# Computed substitution effects in a minibinder against a bacterial DUF2442 domain-containing protein

The target is a DUF2442 domain-containing protein from Bacteria.

Target sequence: MPSLVAVSALPSYYLQVSYEDGTTGKVNLSHLVGQGVFSAWQDVSFFNQVKVGEFGELTWGQGIDLCPDALYLQLTGKSPEEVFPGSSLNSHA

Starting minibinder sequence: GLTLEEAVKIVDEVLRARASDNVKFEYFAYIKEIKGVRFFAIFFDVRKRDENGVWHAYPFGVRIRLNDMDEEDFKEEIIEILKKYFGIDN

Predicted complex (target, then binder):
Amino acid sequence: MPSLVAVSALPSYYLQVSYEDGTTGKVNLSHLVGQGVFSAWQDVSFFNQVKVGEFGELTWGQGIDLCPDALYLQLTGKSPEEVFPGSSLNSHA
Amino acid sequence: GLTLEEAVKIVDEVLRARASDNVKFEYFAYIKEIKGVRFFAIFFDVRKRDENGVWHAYPFGVRIRLNDMDEEDFKEEIIEILKKYFGIDN
């Protein structure tokens, strides 16, 4: 699984991201704005402070982090099973 | 430490208690080691039905450090994540 190497904020709650395998692209996070702790992103200057954290995570500080692996799947269209053999996939209705 | 199987059992328990006619969950999870730290990585797809009957999806992913974490600690962390990121209570 490639690691996140760079991130920057773009307008309209997009992120520009780059991974160590050369994968790069834009990811839309607007669907999370206003949900729980992500209400803090309504302050755009705070959203713009995103950086790569100590363990390669996306971080805004203040305990607001995202796993970059989810964004990689979103960018590449790969299934979780394709990238993570032996993972667990479950659903609850 | 916790295994993937043990962790998933707890996640399923927490999500089952919080699913409803208007809130549903899917997730994908795995264990990843980074710099000697074991993480439980989970990609949630939280689905909520609005007042007009339309479903909306809120995919997001987080990592939870597993080092020195017991089952009770892990369960509390999953509950906290749902509250913190989506305001979802029991």

Every structure and every effect on binding described here was computed, the effects coming from the interface scoring of a structure prediction model; nothing was measured in the laboratory.

## 1. Arg63 to Gln

The first mutant changes Arg63, on the binder's third strand, to Gln. It is superior to the starting design by the score, and becomes the reference. Arg63 hydrogen-bonds to the backbone of target Phe55, packs against Cys67 and Pro68, and forms a salt bridge with Asp69. Gln63 keeps the bond to Phe55 and the contact with Cys67 but gives up the other two. The loss of a salt bridge would not suggest a gain. One possible reason it is tolerated is that binder Lys32 also pairs with Asp69, so the acid keeps a positively charged partner.

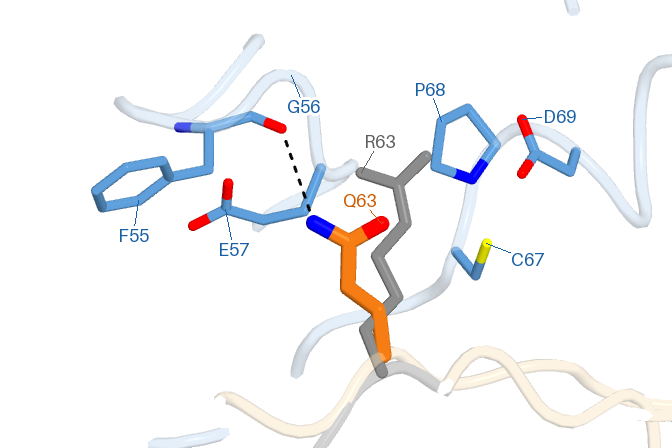
Arg63 to Gln, with the old side chain in gray, the new one in orange and target residues including Phe55, Cys67 and Asp69 in blue. Dashes in these pictures mark polar contacts in a single prediction; the text follows the consensus of the predictions, so the two can differ.

## 2. Leu4 to Asn and Val62 to Trp

This mutant carries two substitutions: Leu4 to Asn on the first helix, and Val62 to Trp on the third strand. Together they are predicted to destabilize the complex severely, and the reference stays as it was. Leu4 makes only slight contact with target Gly86 and Ser88, and Asn4 keeps just a trace of the latter. Val62 lightly touches Asp65 and Cys67, whereas Trp62 packs against Asp65. Elsewhere, Asp12 loses its hydrogen bond to Asn90, and Phe86 no longer packs against Leu32. The bulk of Trp may disturb the surrounding fit, but the pair cannot show which substitution does the harm.

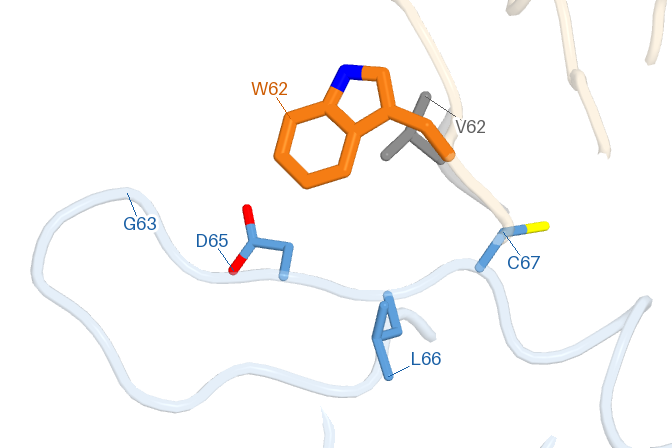
Val62 to Trp, shown with target residues Asp65, Leu66 and Cys67.

## 3. Phe28 to Tyr

Here Phe28, on the first strand, becomes Tyr. The mutant is expected neither to help nor to hurt, so the reference is kept. Phe28 sits among Pro80, Phe84, Ser87 and Leu89 of the target. Tyr28 still packs against Pro80 and Leu89 and gains contact with Glu81, but leaves Phe84 and Ser87. Asp12 also loses its hydrogen bond to Asn90. The new side chain is still aromatic, which probably preserves much of the nonpolar contact; its added hydroxyl earns no predicted benefit.

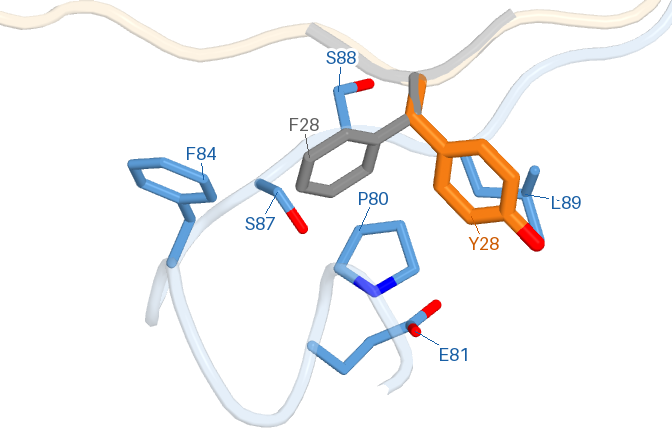
Phe28 to Tyr, shown with target residues Pro80, Glu81, Phe84 and Leu89.

## 4. Pro59 to Glu

Pro59, on the third strand, is replaced by Glu. By the score the mutant is level with the reference, which remains in place. The backbone of Pro59 hydrogen-bonds to target His31, and its ring packs against the same residue. Glu59 loses both interactions and only grazes His31 and Leu32. Nearby, Phe60 gains contact with Phe38, while Tyr85 loses a backbone hydrogen bond with Gly36 and Phe86 separates from Leu32 and Gln35. So many lost contacts would suggest a penalty, and the contacts do not explain why none is predicted.

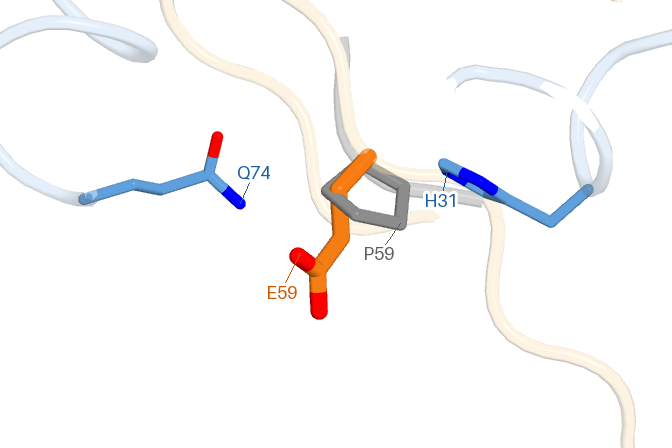
Pro59 to Glu, shown with target residues His31 and Gln74.

## 5. Pro59 to Leu

The same position now receives Leu, a nonpolar side chain rather than an acidic one. Predicted binding is again essentially unchanged, and the reference carries on. Leu59 retains the backbone hydrogen bond to His31 but not the packing against it. Tyr58 gains contact with Leu32, while Phe86 loses its own contact with that residue. With Glu and Leu both scoring like Pro, position 59 appears tolerant of quite different side chains.

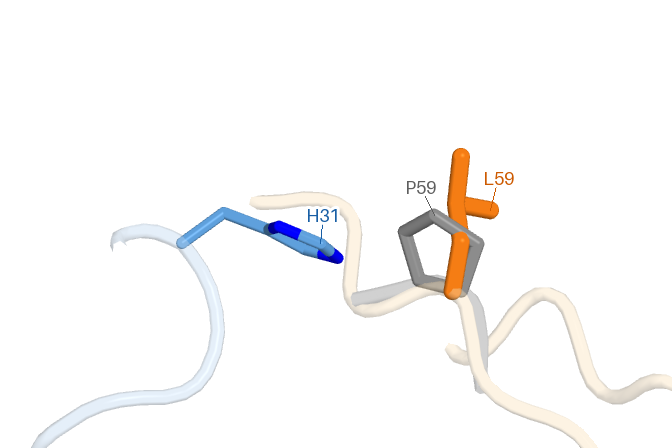
Pro59 to Leu, shown with target residue His31.

## 6. Lys84 to Arg

Lys84, near the end of the second helix, is exchanged for Arg. The mutant is predicted to bind about as well as the reference, which is not replaced. Lys84 pairs with Val37 through the backbone, packs against Val37 and Gly63, and uses its side chain to hydrogen-bond to the backbone of Gly63. Arg84 preserves all of this except the packing against Val37. The first helix shifts its contacts: Asp12 and Leu15 leave His92, while Leu15 meets Ala93 and Val8 meets Leu89. Both side chains are long and positively charged, which probably accounts for the similar result.

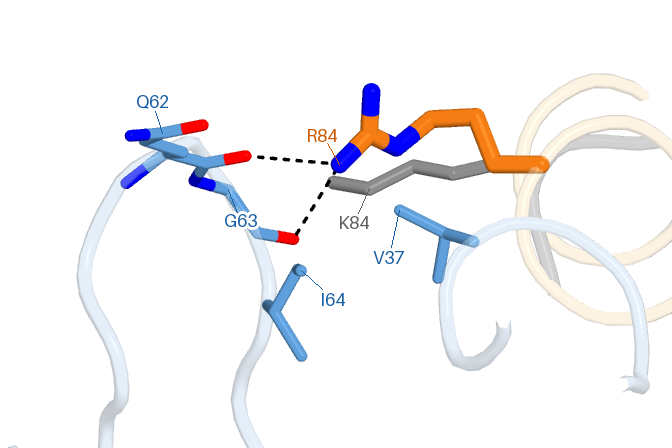
Lys84 to Arg, shown with target residues Val37, Gln62, Gly63 and Ile64.

## 7. Ala29 to Gln and Val62 to Trp

Two substitutions are combined here: Ala29 to Gln on the first strand and Val62 to Trp on the third. This mutant is inferior by a wide margin, and the reference survives. Ala29 exchanges a backbone hydrogen bond with target Ser88; Gln29 loses it and only brushes Ser87 and Ser88. Trp62 packs against Asp65, as it does in the earlier mutant containing it. Asp12 and Tyr27 both lose hydrogen bonds to Asn90. Trp62 is common to both severe losses, which casts suspicion on its bulk, yet it is never tested alone, and Gln29 may contribute.

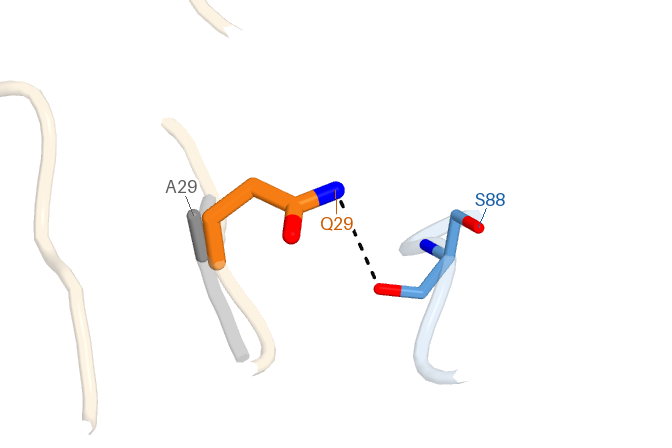
Ala29 to Gln, shown with target residue Ser88.

## 8. Gly61 to Ala

This mutant changes Gly61, in the middle of the third strand, to Ala. It is predicted to boost binding, and takes over as the reference. Gly61 meets the target through a backbone hydrogen bond with Cys67, and Ala61 makes the same bond. No other listed contact changes, so the contacts themselves do not account for the gain. A likely contribution is that Ala is less flexible than Gly, which could help hold the strand in its bound shape.

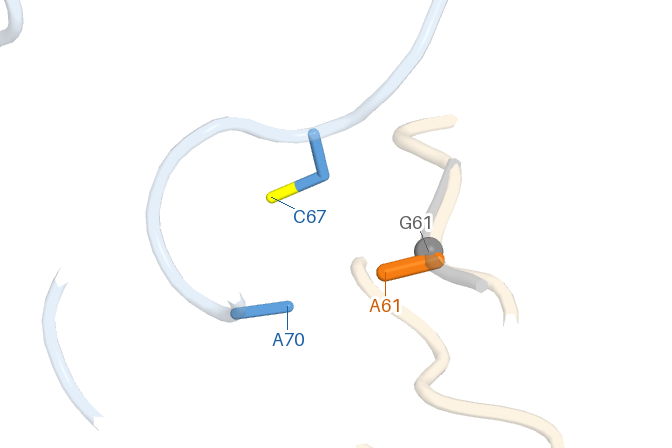
Gly61 to Ala, shown with target residues Cys67 and Ala70.

## 9. Phe28 to Leu and Phe86 to Met

Two aromatic residues change together: Phe28 to Leu on the first strand, and Phe86 to Met on the second helix. The pair is expected to help, and the mutant becomes the new reference. Leu28 keeps the contacts with Pro80, Ser87 and Leu89 and gives up only Phe84. Phe86 barely meets Gln35, whereas Met86 packs against both Gln35 and Phe38. Gln63 also packs against Cys67 in this model. Met may suit its site because it is nonpolar and flexible, but the improvement belongs to the pair and cannot be divided between its members.

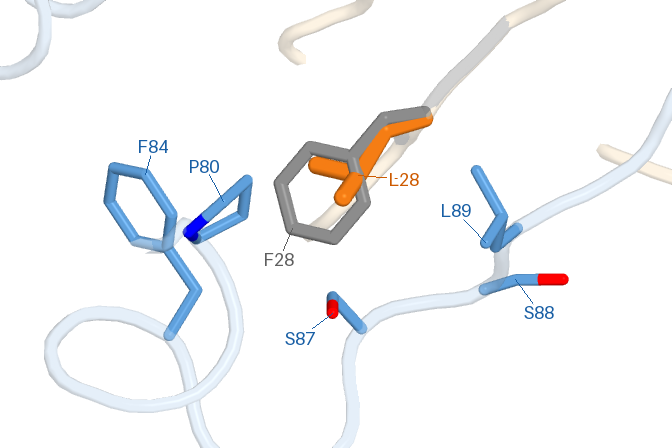
Phe28 to Leu, shown with target residues Pro80, Phe84, Ser87 and Leu89.

## 10. Phe25 to Asn and Lys84 to Arg

Phe25, on the first strand, becomes Asn, while Lys84 on the second helix again becomes Arg. The double mutant scores much like the reference, which therefore stands. Position 25 meets His92 through a backbone hydrogen bond, and Asn25 retains it. Arg84 keeps the backbone pairing and packing with Val37, and its side chain hydrogen-bonds to the backbone of Gln62 as well as Gly63. Tyr85 also gains a bond to the backbone of Gly63. Preservation of the main contacts is consistent with the flat result, and the additional bonds bring no predicted advantage.

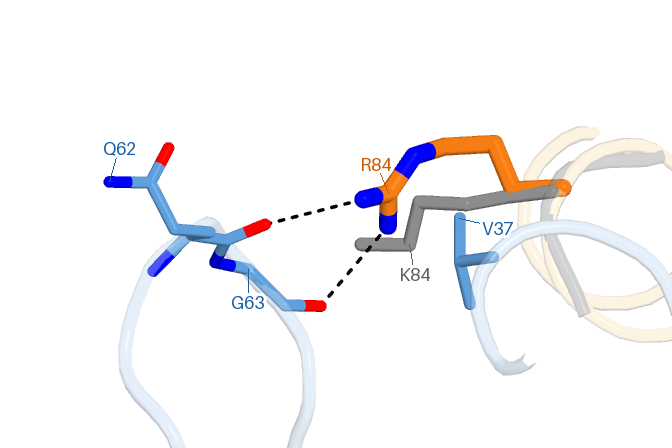
Lys84 to Arg, shown with target residues Val37, Gln62 and Gly63.

## 11. Arg16 to Asn

On the first helix, Arg16 gives way to Asn. The substitution is predicted to leave binding unchanged, and the reference is retained. Arg16 lies at the margin of the interface, lightly touching target His92, and Asn16 does the same. Removing a positive charge here costs nothing by the score, probably because the side chain contributes so little contact in the first place.

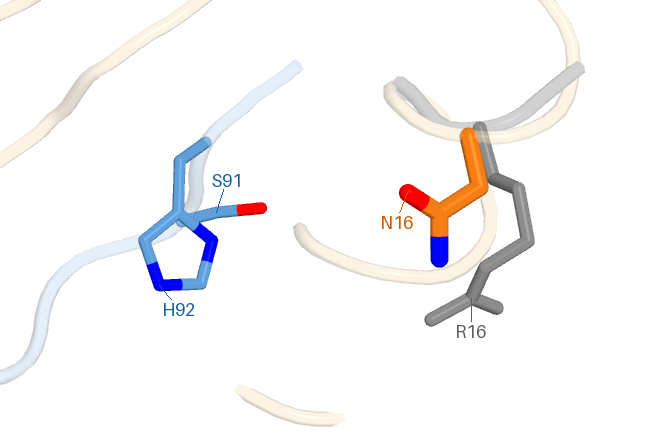
Arg16 to Asn, shown with target residues Ser91 and His92.

## 12. Ala29 to Asn

Ala29 is changed again, this time to Asn and without a partner. The mutant is neither superior nor inferior by the score, and the reference holds. Asn29 loses the backbone hydrogen bond with Ser88 and only lightly touches Gly86, Ser87, Ser88 and Asn90. Tyr27 loses its hydrogen bond to Asn90, and Leu28 loses contact with Ser87. In return, Glu26 gains a hydrogen bond to Ser91, which may offset part of the loss. A polar side chain at position 29 is thus not damaging in itself.

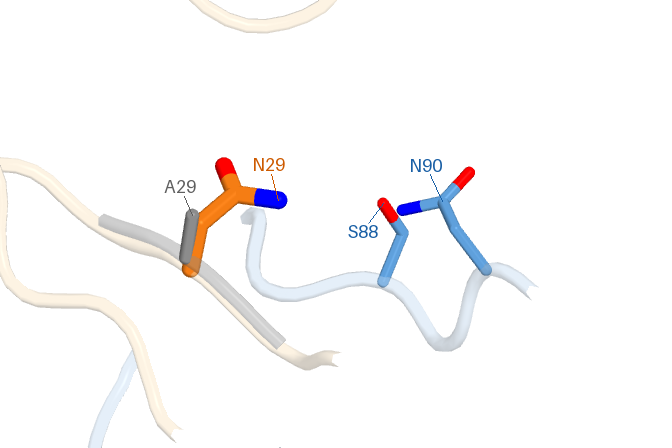
Ala29 to Asn, shown with target residues Ser88 and Asn90.

## 13. Lys24 to Val

Lys24, at the start of the first strand, becomes Val. No real change in binding is predicted, and the reference is not displaced. Lys24 packs against Ala93 at the end of the target chain, and so does Val24. The positive charge has no listed ionic partner, which probably explains why losing it carries no penalty.

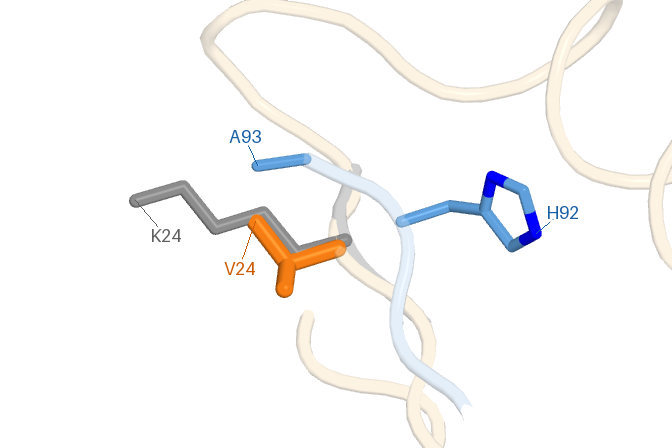
Lys24 to Val, shown with target residues His92 and Ala93.

## 14. Tyr27 to Gln and Ala61 to Val

This mutant joins Tyr27 to Gln, on the first strand, with Ala61 to Val, on the third. The combination is predicted to diminish binding, so the reference goes forward without it. Tyr27 pairs with Asn90 through the backbone, packs against it and adds a further hydrogen bond. Gln27 keeps the pairing and packing but loses that further bond. Val61 retains the backbone bond with Cys67 and newly packs against Cys67 and Ala70. Around it, Phe43 trades Ala70 for Pro80, and Phe60 loses Leu32. The larger Val may crowd its neighbors, but the loss cannot be assigned to either substitution.

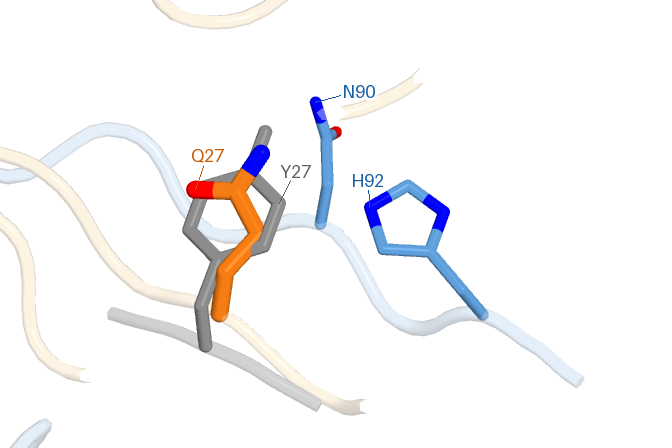
Tyr27 to Gln, shown with target residues Asn90 and His92.

## 15. Arg16 to Tyr

Position 16 on the first helix is tested with Tyr, an aromatic residue. Once more the score hardly moves, leaving the reference in place. Tyr16 touches His92 as lightly as Arg16 does, and Gln63 loses its packing against Cys67. With Asn equally neutral here, the site seems too peripheral for side-chain identity to matter much.

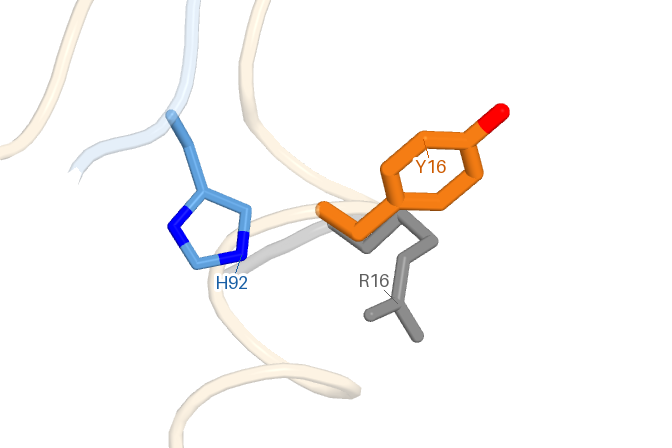
Arg16 to Tyr, shown with target residue His92.

## 16. Glu26 to Ala

Glu26, on the first strand, is shortened to Ala. The mutant is expected to match the reference, which is kept. Glu26 packs against Ser91, and the smaller Ala26 still does. The acidic group makes no listed hydrogen bond or salt bridge in the reference, so its removal plausibly costs little.

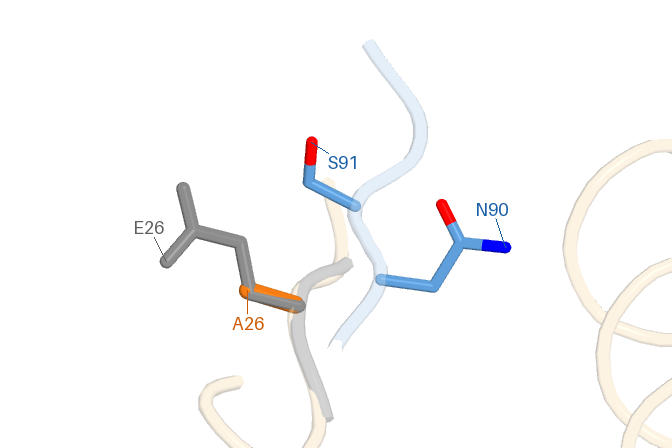
Glu26 to Ala, shown with target residues Asn90 and Ser91.

## 17. Tyr30 to Phe and Phe43 to Tyr

Two aromatic residues change in opposite directions: Tyr30 to Phe on the first strand, and Phe43 to Tyr on the second. Together they are predicted to destabilize the complex, and the reference is unaltered. Tyr30 hydrogen-bonds to Asp69 and packs against Asp69, Phe84 and Ser87; Phe30 keeps the packing but loses the bond. Phe43 packs against Asp69, Ala70, Leu73 and Phe84, whereas Tyr43 reaches only Ala70 and Leu73. The lost hydrogen bond and the reduced packing may both contribute, in proportions that remain unknown.

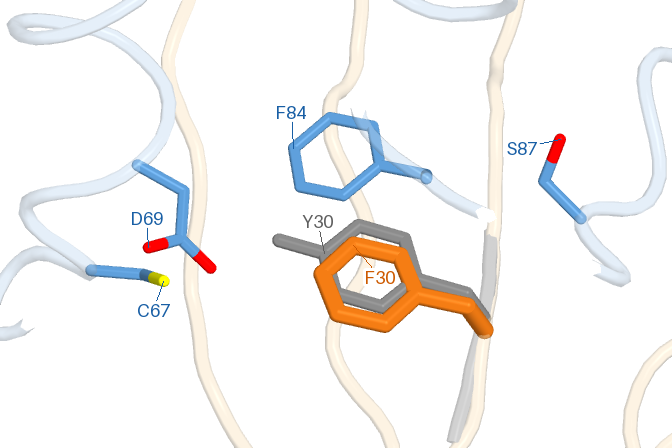
Tyr30 to Phe, shown with target residues Cys67, Asp69, Phe84 and Ser87.

## 18. Phe25 to Leu

Phe25 on the first strand becomes Leu. Predicted binding is about equal to that of the reference, which is left unchanged. Leu25 loses the backbone hydrogen bond with His92 and only skims Ala93. Tyr27 also loses its hydrogen bond to Asn90, while Tyr85 gains one to the backbone of Gly63. That gain might compensate in part, though the contacts do not settle the matter.

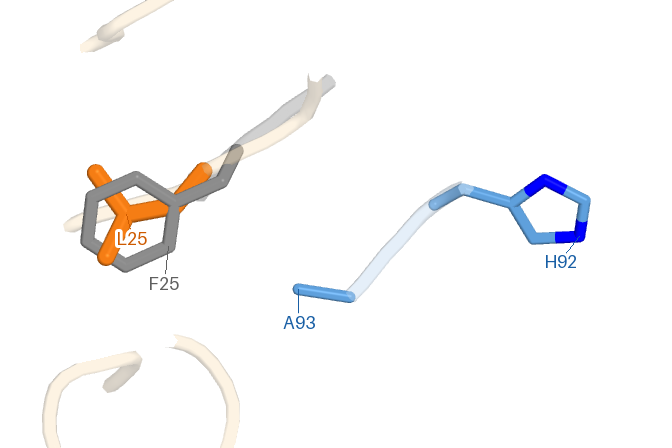
Phe25 to Leu, shown with target residues His92 and Ala93.

## The best design and what this target wants

The best design carries Leu28, Ala61, Gln63 and Met86, and is predicted to bind far better than the starting design.

Final minibinder sequence: GLTLEEAVKIVDEVLRARASDNVKFEYLAYIKEIKGVRFFAIFFDVRKRDENGVWHAYPFAVQIRLNDMDEEDFKEEIIEILKKYMGIDN

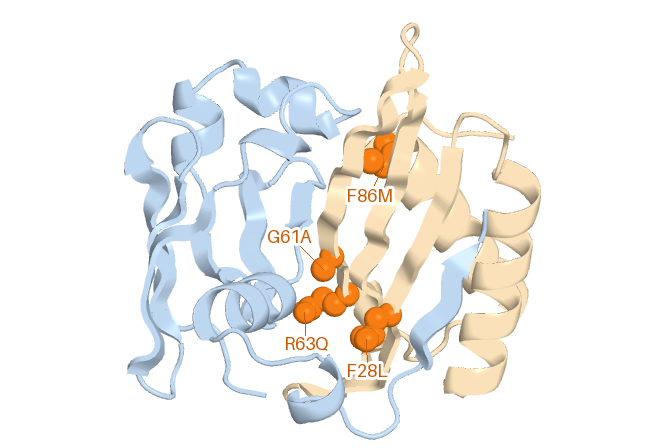
The whole final complex, with the target in pale blue, the binder in pale orange and the side chains that differ from the start as orange spheres.

The predictions favor a binder whose first strand pairs with target residues 88 to 92 and whose third strand pairs at Cys67. At position 61, a small residue is favored: Ala improves on Gly, while Val appears only in a weaker double mutant. Position 63 favors neutral, polar Gln, which still bonds to the backbone of Phe55, over charged Arg.

Nonpolar side chains suit positions 28 and 86. Tyr matches Phe at 28, and Leu28 with Met86 improves on two Phe residues, though only as a pair. Tyr30, bonded to Asp69, and Phe43, packed around Ala70 and Leu73, are best kept together, since swapping their side-chain types is predicted to hurt. Lys32 offers Asp69 a positive charge, and Lys84 can be Arg without a predicted cost.

Positions 16, 24, 25, 26 and 59 tolerate the changes tried, leaving room to adjust other properties. Position 29 accepts Asn, while Gln is seen only in a poor pair. The clearest warning concerns Trp62, present in both severe losses, though always with a partner. Replacing Tyr27 also calls for caution, because Gln27 is tested only alongside Val61.